# Variants of a minibinder against a Rap1a domain protein

The target is a Rap1a immunity protein domain-containing protein from Gammaproteobacteria.

Target sequence: MLYVALSVGVSFQAVAAGMTNAEFLELDNSYKKFWIQGAMYALGHVAAAKSKETGKCVIDWYFGDKRAERNSLILASMEKYPSSYPSAIFIALTERECGTYHK

Starting binder sequence: MYIELKGKSAEELKEVIEELAKEAAKEGSPEYAKKYDSIKSFFDKLINKLFDAKPPLELLIMFIIGFKAVVDDYLDGLYDKSLEEVIEYVDQ

Folding the sequences together gives this model.
């Protein structure tokens, strides 16, 4: 059984299928940041399936020169919707900027 | 959500990374390959670049978990349900 970070009781399947924003917010800040980075690379690739422009927009939105501002917005959005999921926050925020790609 | 990483040797952390990378790349999944043909190649290139930067191994694990969470949500359709919940929550 594999546990993430400095806490107990989390498996990869639980993380993938059901970790809530409230649970994410309890992670150490460096863990949150690297999690978000991995998620954004995956979303950039998924968005690129619609078009290279959409994928680039997602990547530039997060990895550009406003990363600290984007992290703050993401965390504030998670605080507002604690029973929702990180992917929903990431998708909603990037689609607001870059257009719909999840359909 | 937390993985307990304290007390693990570098060898053990590398084993965790290898297991995570296989899951995140969805090796051998025909359904995943059909939808995201290039994701394995992209992920392998990305992880190789990150490993060359020599990050603390537990941060690399968190990166892979974040990547995997998005990939899994797309395969399971969980993002659609969660997105509707966010929209409904805002609209109350």
């Amino acid at each position: 059984m594999l546990y993430v970070a400095l806490s107990v009781g989390v498996s990869f399947q639980a993380v993938a299928a059901g970790m809530t924003n409230a649970e994410f917010l309890e992670l150490d800040n460096s863990y949150k940041k690297f999690w978000i980075q991995g998620a954004m690379y995956a979303l950039g690739h998924v968005a690129a399936a619609k078009s290279k422009e959409t994928g680039k927009c997602v990547i530039d939105w997060y990895f550009g020169d406003k990363r600290a501002e984007r992290n703050s917005l993401i965390l504030a959005s998670m605080e507002k919707y604690p029973s929702s999921y990180p992917s929903a926050i990431f998708i909603a925020l990037t689609e607001r900027e870059c257009g719909t790609y999840h359909k | 959500m937390y993985i307990e990483l304290k007390g693990k040797s570098a060898e053990e952390l590398k084993e965790v990374i290898e297991e995570l990378a296989k899951e995140a790349a969805k090796e051998g999944s025909p359904e995943y390959a059909k939808k995201y043909d290039s994701i394995k190649s992209f992920f392998d290139k990305l992880i190789n670049k990150l490993f060359d930067a020599k990050p603390p191994l537990e941060l690399l694990i968190m990166f892979i978990i974040g990547f995997k969470a998005v990939v899994d949500d797309y395969l399971d359709g969980l993002y659609d349900k969660s997105l509707e919940e966010v929209i409904e929550y805002v609209d109350q």

All structures, and all verdicts on how a mutation affects binding, are computed rather than measured.

1. The binder takes glutamate in place of both Ile3 and Phe42. Predicted binding is far stronger than for the starting design. In the binder's opening loop, Ile3 rests on target Phe12, whereas Glu3 has no lasting partner. In helix 2, Phe42 lies against target Tyr41 and His45, whereas Glu42 only grazes target Lys56. The binder also shifts, bringing its Ala21 to target His45 and its Tyr32 to target Ala48 and Ala49. This new seating may matter more than any glutamate contact, though neither mutation can be credited alone. The variant becomes the parent, the running best on which later trials are built and against which they are judged.

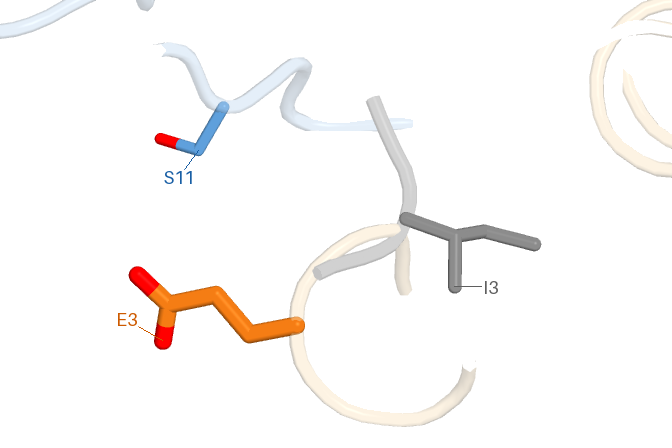
Glutamate in place of binder Ile3 near target Ser11, with the old binder laid onto the new pose, the old side chain gray, the new one orange and the target residue blue. Only one of the repeated predictions is pictured each time, with dashes for its possible hydrogen bonds; the discussion ignores those that don't recur across predictions.

2. Alanine in place of Val70, in binder helix 3, leaves predicted binding about the same. Valine touches target Ala39, Leu43, Ser87 and Phe90, while the shorter alanine reaches only Ala39 and Leu43. That remaining nonpolar contact appears to be enough. The parent keeps its valine.

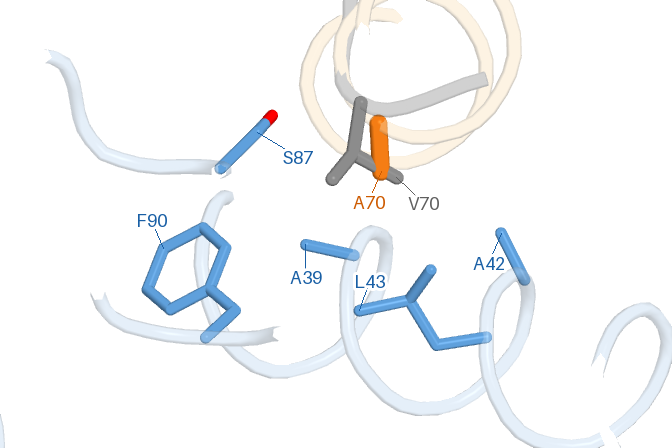
Alanine in place of binder Val70, with target Ala39, Ala42, Leu43, Ser87 and Phe90.

3. With leucine in place of binder Ile47 and phenylalanine in place of Leu83, predicted binding hardly changes. Leucine, an isomer of isoleucine, preserves the contact from helix 2 to target Tyr41. In helix 4, Phe83 meets target Ala88 instead of Ile91, Ala92 and His102, and elsewhere binder Lys35 gains a hydrogen bond to the backbone of target Lys50. Gains and losses may cancel, and neither mutation is kept.

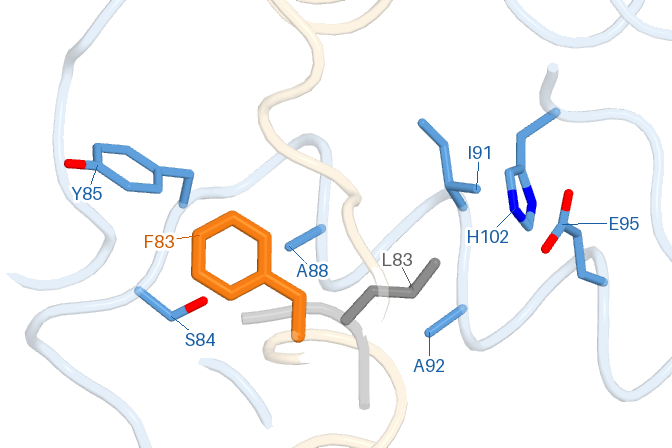
Phenylalanine in place of binder Leu83, with target residues including Ala88, Ile91, Ala92 and His102.

4. This trial combines alanine in place of binder Val70 with phenylalanine in place of Leu83. Predicted binding stays level with the parent's. Ala70 again lets go of target Ser87 and Phe90, while Phe83 now lies against target Ala92 and Glu95. Both positions seem to allow some variation in the size of a nonpolar side chain. The parent stands.

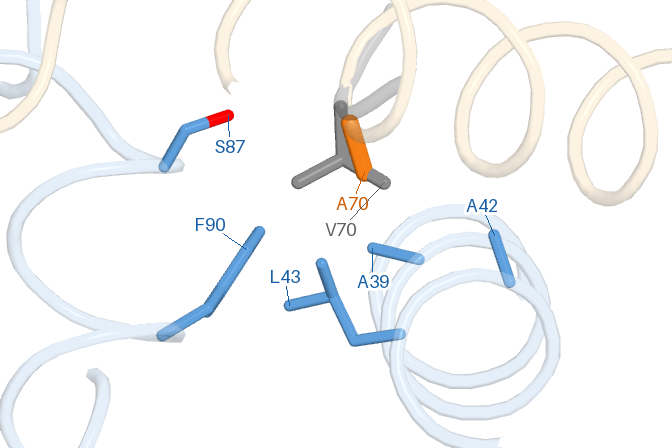
Alanine in place of binder Val70, among target Ala39, Ala42, Leu43, Ser87 and Phe90.

5. Aspartate in place of binder Gly28 and valine in place of Ile47 make little difference to predicted binding. Gly28, in helix 1, only brushes target Ala49, and aspartate makes similarly faint contact with target Val46, Ala49 and Lys103. A carboxylate probably has little to offer the nonpolar part of this patch. Binder Val47 still reaches target Tyr41. Neither mutation is carried forward.

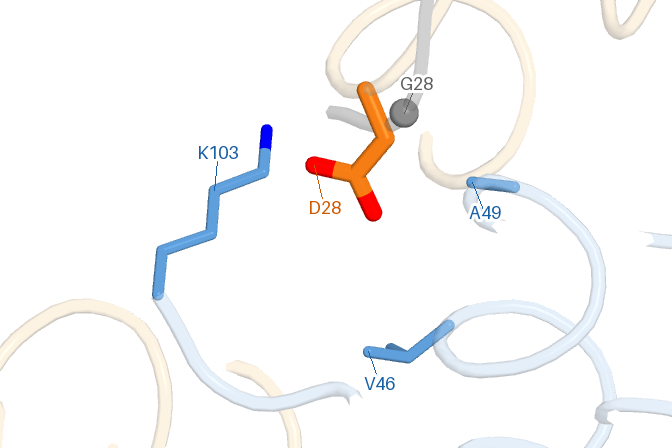
Aspartate in place of binder Gly28, with target Val46, Ala49 and Lys103.

6. The binder takes tryptophan in place of Gly66 and methionine in place of Tyr79, and predicted binding is far weaker. Gly66, in helix 3, sits lightly against target Trp35, Gly38 and Ala39. Tryptophan reaches target Ala16, Phe24, Trp35 and Pro86, but binder Ala69 loses target Trp35, and binder Val70 and Asp73 no longer rest on target Ser87. Met79 holds target Ile91 while giving up Ala88 and His102. The bulky indole may wedge helix 3 away from the target, although the two effects are not separated. Both mutations are dropped.

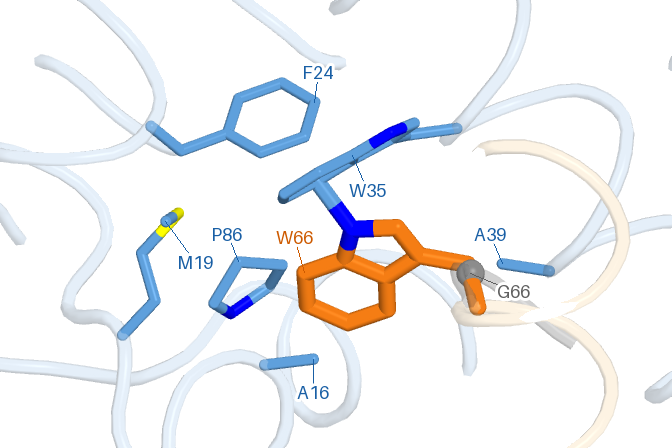
Tryptophan in place of binder Gly66, with target residues including Ala16, Phe24, Trp35 and Pro86.

7. Leucine in place of binder Gly28 makes predicted binding stronger. Where glycine only skims target Ala49, leucine settles against target His45, Val46 and Ala49. Elsewhere, binder Met62 gains target Phe12 and binder Val90 gains target Ala92, while binder Ile39 loses target Lys52. Since aspartate brings no gain in trial 5, the likely benefit is covering this patch with a nonpolar side chain. This variant becomes the parent.

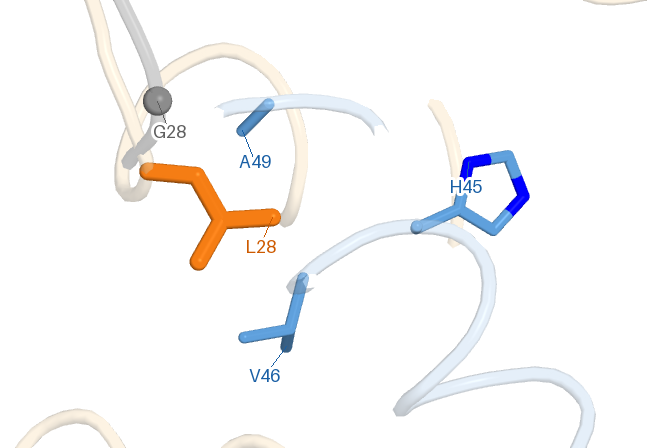
Leucine in place of binder Gly28, with target His45, Val46 and Ala49.

8. With isoleucine in place of binder Gly66 and glutamine in place of Tyr74, predicted binding is much weaker. Tyr74, in helix 3, lies against target Val46 and His102 and hydrogen-bonds to the backbone of target Tyr101 and Lys103. Glutamine maintains none of this. Ile66 presses on target Trp35 and Ala39, and the binder shifts, parting its Ala21 from target His45 and its Phe43 from target Ala48. Crowding at position 66 and the loss of the tyrosine could both contribute. The parent is retained.

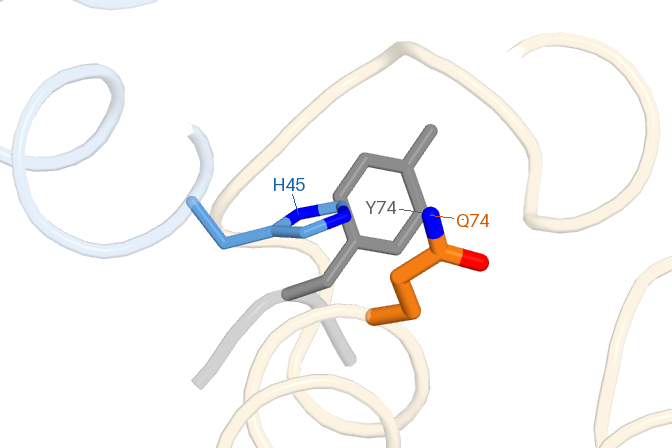
Glutamine in place of binder Tyr74, with target His45 and the old binder laid onto the new pose.

9. Aspartate in place of binder Leu59 and lysine in place of Tyr79 leave predicted binding essentially unchanged. Leu59, in helix 3, touches target Ser30, Tyr31 and Phe34, whereas aspartate keeps Phe34 and hydrogen-bonds to Ser30. Lys79 gives up the tyrosine's contacts with target Ser87, Ala88, Ile91 and His102, but neighbouring binder Leu78 takes over Ile91 and His102, which may compensate. This tolerance points toward Trp66 as the main problem in trial 6. Neither mutation is kept.

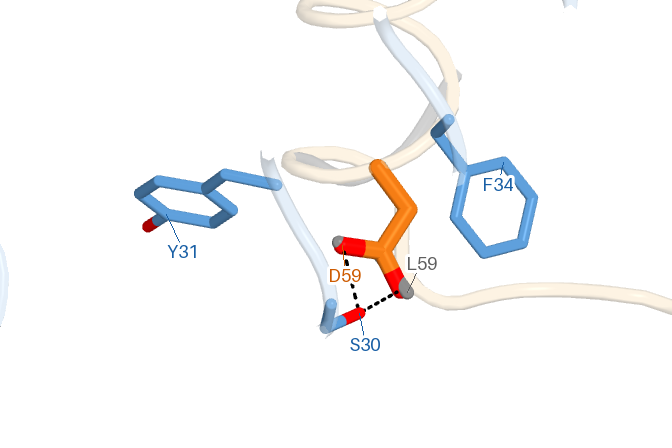
Aspartate in place of binder Leu59, with target Ser30, Tyr31 and Phe34.

10. Binder helix 2 receives leucine in place of Ile47 and valine in place of Leu50. Predicted binding holds steady. Position 47 stays on target Tyr41, while the shorter Val50 trades a firm contact with target Phe34 for glancing ones with Phe34 and Gln37. The backbone of binder Phe43 gains a hydrogen bond to target Tyr41, perhaps offsetting that loss. The parent stays as it is.

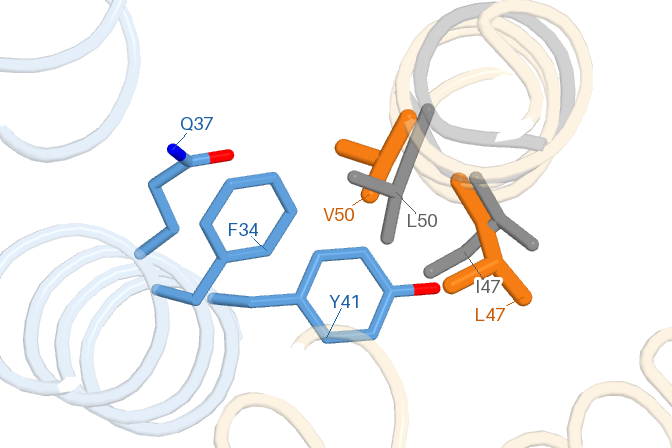
Valine in place of binder Leu50 and leucine in place of Ile47, with target Phe34, Gln37 and Tyr41.

11. Histidine in place of binder Ala21, together with phenylalanine in place of Ile87, gives weaker predicted binding. In helix 1, His21 keeps alanine's contact with target His45 and adds hydrogen bonds to target Tyr41 and His45. In helix 4, however, Phe87 loses isoleucine's hold on target Ala92. Binder Leu28 and Phe43 also part from target Ala49 and Ala48, respectively. The new hydrogen bonds apparently do not repay the lost nonpolar contact, though either mutation could be responsible. Both are dropped.

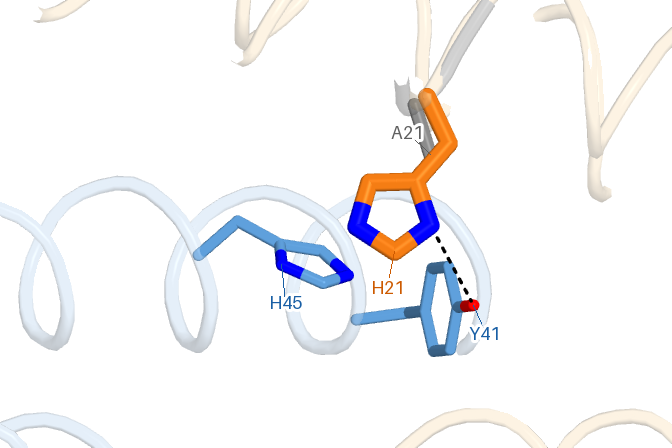
Histidine in place of binder Ala21, with target Tyr41 and His45.

12. Binder helix 3 takes histidine in place of Glu58 and valine in place of Leu59, with no appreciable change in predicted binding. His58 still leans on target Tyr31 but lacks glutamate's hydrogen bond to it. Val59 keeps target Ser30 and Phe34 and loses Tyr31. As in trial 9, where the same hydrogen bond disappears, the details around target Tyr31 seem to matter little. The parent is unchanged.

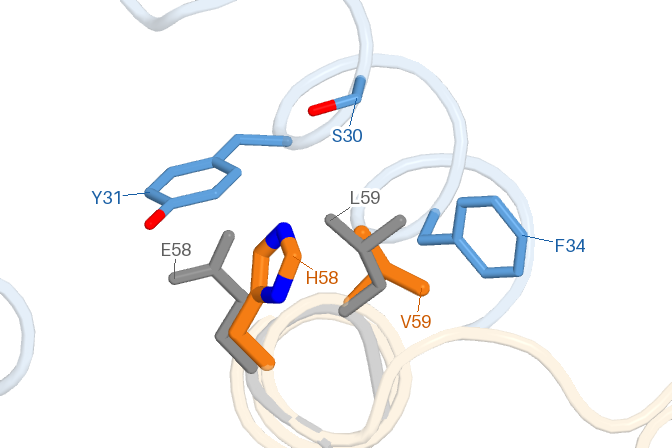
Valine in place of binder Leu59 and histidine in place of Glu58, with target Ser30, Tyr31 and Phe34.

13. With arginine in place of Ala69 in binder helix 3, predicted binding is comparable to the parent's. Arginine preserves the contact with target Trp35 and extends to Gly18 in a target loop. Binder Ile65 gains target Trp35, while binder Tyr79 loses target Ser87 and binder Val90 loses target Ala92. A long, flexible side chain seems to find room here without net benefit, and it is not kept.

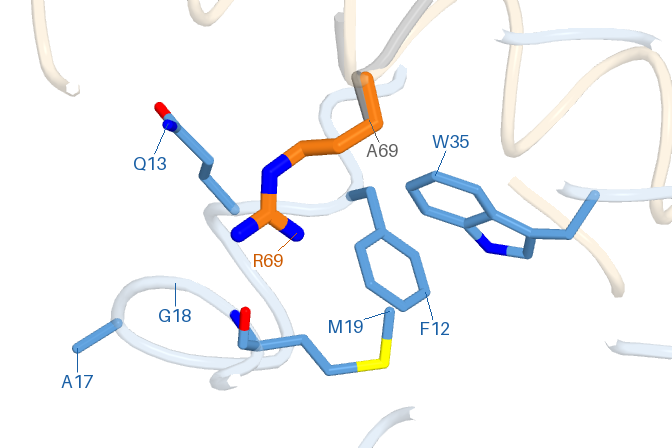
Arginine in place of binder Ala69, with target residues including Phe12, Gly18, Met19 and Trp35.

14. This trial pairs asparagine in place of binder Tyr36 with aspartate in place of Phe67. Predicted binding is far weaker. In the parent, Tyr36 in helix 2 touches target His45, and Phe67 in helix 3 covers target Gly38, Tyr41 and Ala42. The variant cannot be placed reliably on the target, so its contacts are unknown. Burying a charge where the phenyl ring sits would plausibly be costly, but losing the tyrosine may also count. The parent keeps both rings.

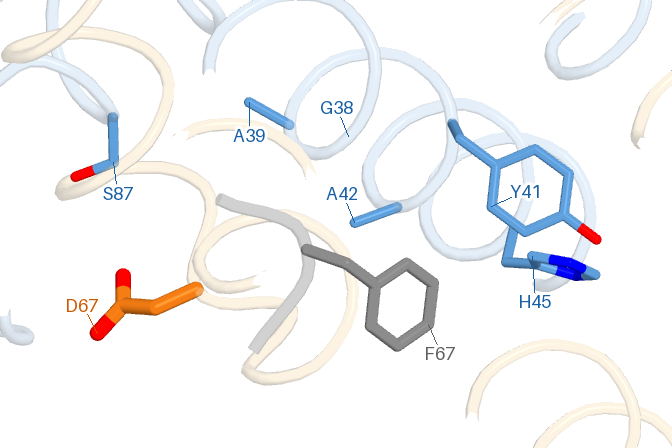
Aspartate in place of binder Phe67, with the variant laid onto the parent's pose near target Gly38, Tyr41 and Ala42.

15. Isoleucine in place of Val86, in binder helix 4, leaves predicted binding much as it is. Both side chains nestle among target Tyr81, Ala88, Ile89 and Ala92, so the extra carbon finds no new partner. Binder Tyr2 and Met62 lose target Phe12, and binder Asp73 loses its hydrogen bond to target Ser87, at no evident cost. Valine stays.

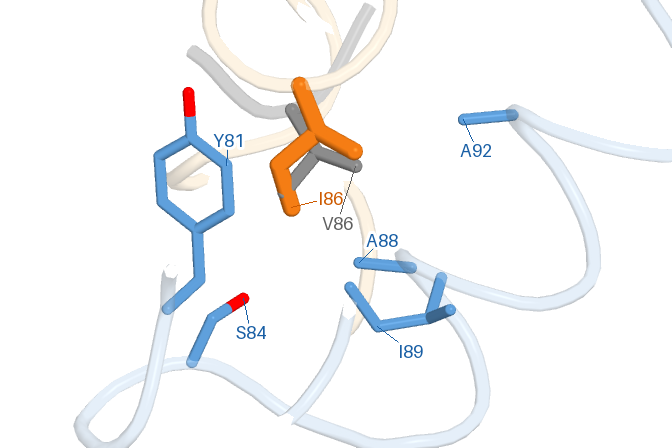
Isoleucine in place of binder Val86, with target Tyr81, Ser84, Ala88, Ile89 and Ala92.

16. The binder takes valine in place of Met62 and serine in place of Lys81, and predicted binding is about equal to the parent's. In helix 3, Met62 touches target Phe12 and Tyr31, while valine touches target Tyr31, Phe34 and Trp35, seemingly an even exchange of aromatic partners. In helix 4, Lys81 has no persistent contact, and serine only grazes target Tyr85. Neither mutation goes forward.

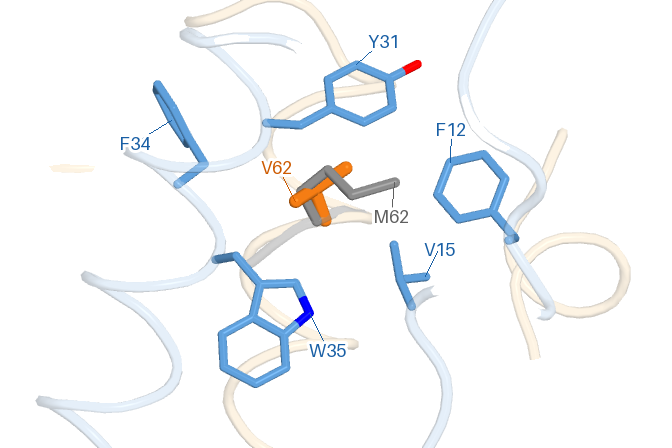
Valine in place of binder Met62, with target Phe12, Val15, Tyr31, Phe34 and Trp35.

17. Lysine in place of binder Ala21 has little effect on predicted binding. Lysine retains target His45 and also lies along target Tyr41, forming a hydrogen bond to it. Among other adjustments, binder Tyr36 loses target His45. As in trial 11, added hydrogen bonding at position 21 comes with lost contact elsewhere, which may be why nothing is gained. The parent keeps alanine.

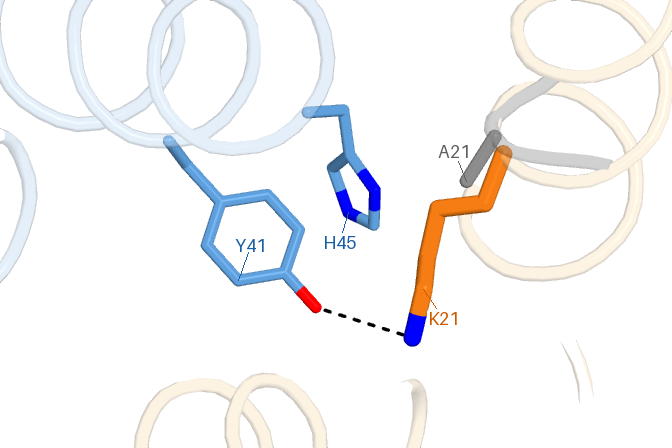
Lysine in place of binder Ala21, with target Tyr41 and His45.

18. With leucine in place of binder Tyr74, predicted binding is weaker. Leucine holds target Val46 and reaches Ile91, but loses target His102 and the hydrogen bonds to the backbone of Tyr101 and Lys103. Binder Leu28 also slips off target His45 and Ala49. Taken with the glutamine in trial 8, this suggests that the site favors a ring and a hydroxyl together over a merely nonpolar or merely polar side chain. Tyrosine stays.

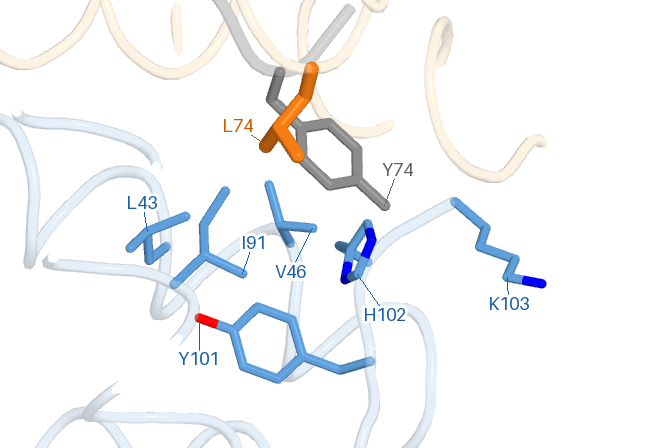
Leucine in place of binder Tyr74, with target residues including Val46, Ile91, Tyr101, His102 and Lys103.

19. Valine in place of binder Ile47 leaves predicted binding about the same. Like isoleucine and leucine, valine reaches target Tyr41, so any of these branched side chains appears adequate. Some distant contacts lapse without evident penalty, including that of binder Tyr89 with target Ser77. The mutation is not kept.

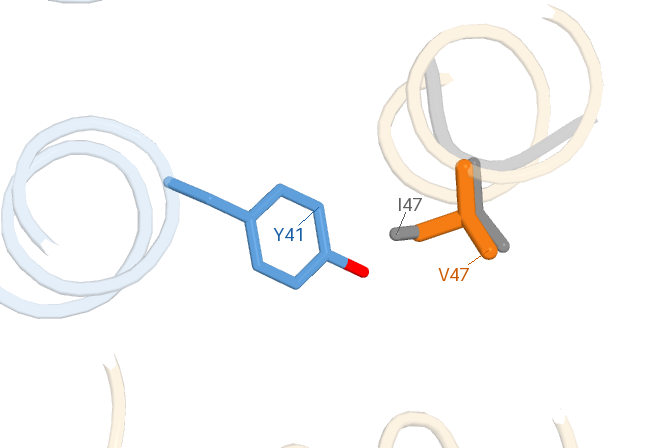
Valine in place of binder Ile47, with target Tyr41.

The best design in the series is the variant from trial 7, with glutamate in place of Ile3 and Phe42 and leucine in place of Gly28. Its predicted binding is far stronger than the starting design's, and its interface is modelled with confidence.

Final binder sequence: MYEELKGKSAEELKEVIEELAKEAAKELSPEYAKKYDSIKSEFDKLINKLFDAKPPLELLIMFIIGFKAVVDDYLDGLYDKSLEEVIEYVDQ

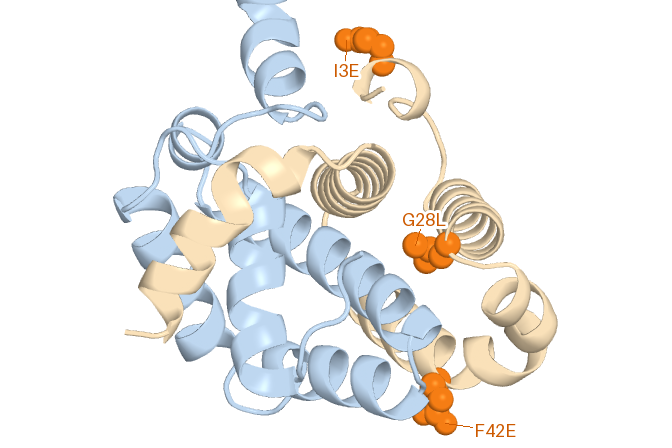
The whole final complex, with the target pale blue, the binder pale orange and the side chains that differ from the start as orange spheres.

Against this target, the predictions favor broad nonpolar coverage of the helical surface from target Phe34 to Ala49. In the model, binder Leu28 and Tyr32 cover the area around target His45 and Ala49, while binder Phe43, Phe63 and Phe67 surround target Tyr41. Binder helix 4 adds a further patch, with Leu83, Val86 and Val90 around target Ala92.

Single mutations give the clearest support to a nonpolar side chain such as leucine at binder position 28 and to tyrosine at 74, which hydrogen-bonds to the backbone of the target's terminal loop. Paired mutations, less decisively, favor glutamates at binder positions 3 and 42, aromatic rings at 36 and 67, and glycine at 66. Binder positions 47, 62, 70, 83 and 86 accept the other nonpolar side chains tried, and 59, 69 and 79 even tolerate a charge.

The predictions argue against replacing binder Tyr74 and, with less certainty, against bulk at 66, asparagine at 36 with aspartate at 67, and histidine at 21 with phenylalanine at 87. They favor covering exposed nonpolar target surface over adding hydrogen bonds that unsettle neighbouring contacts.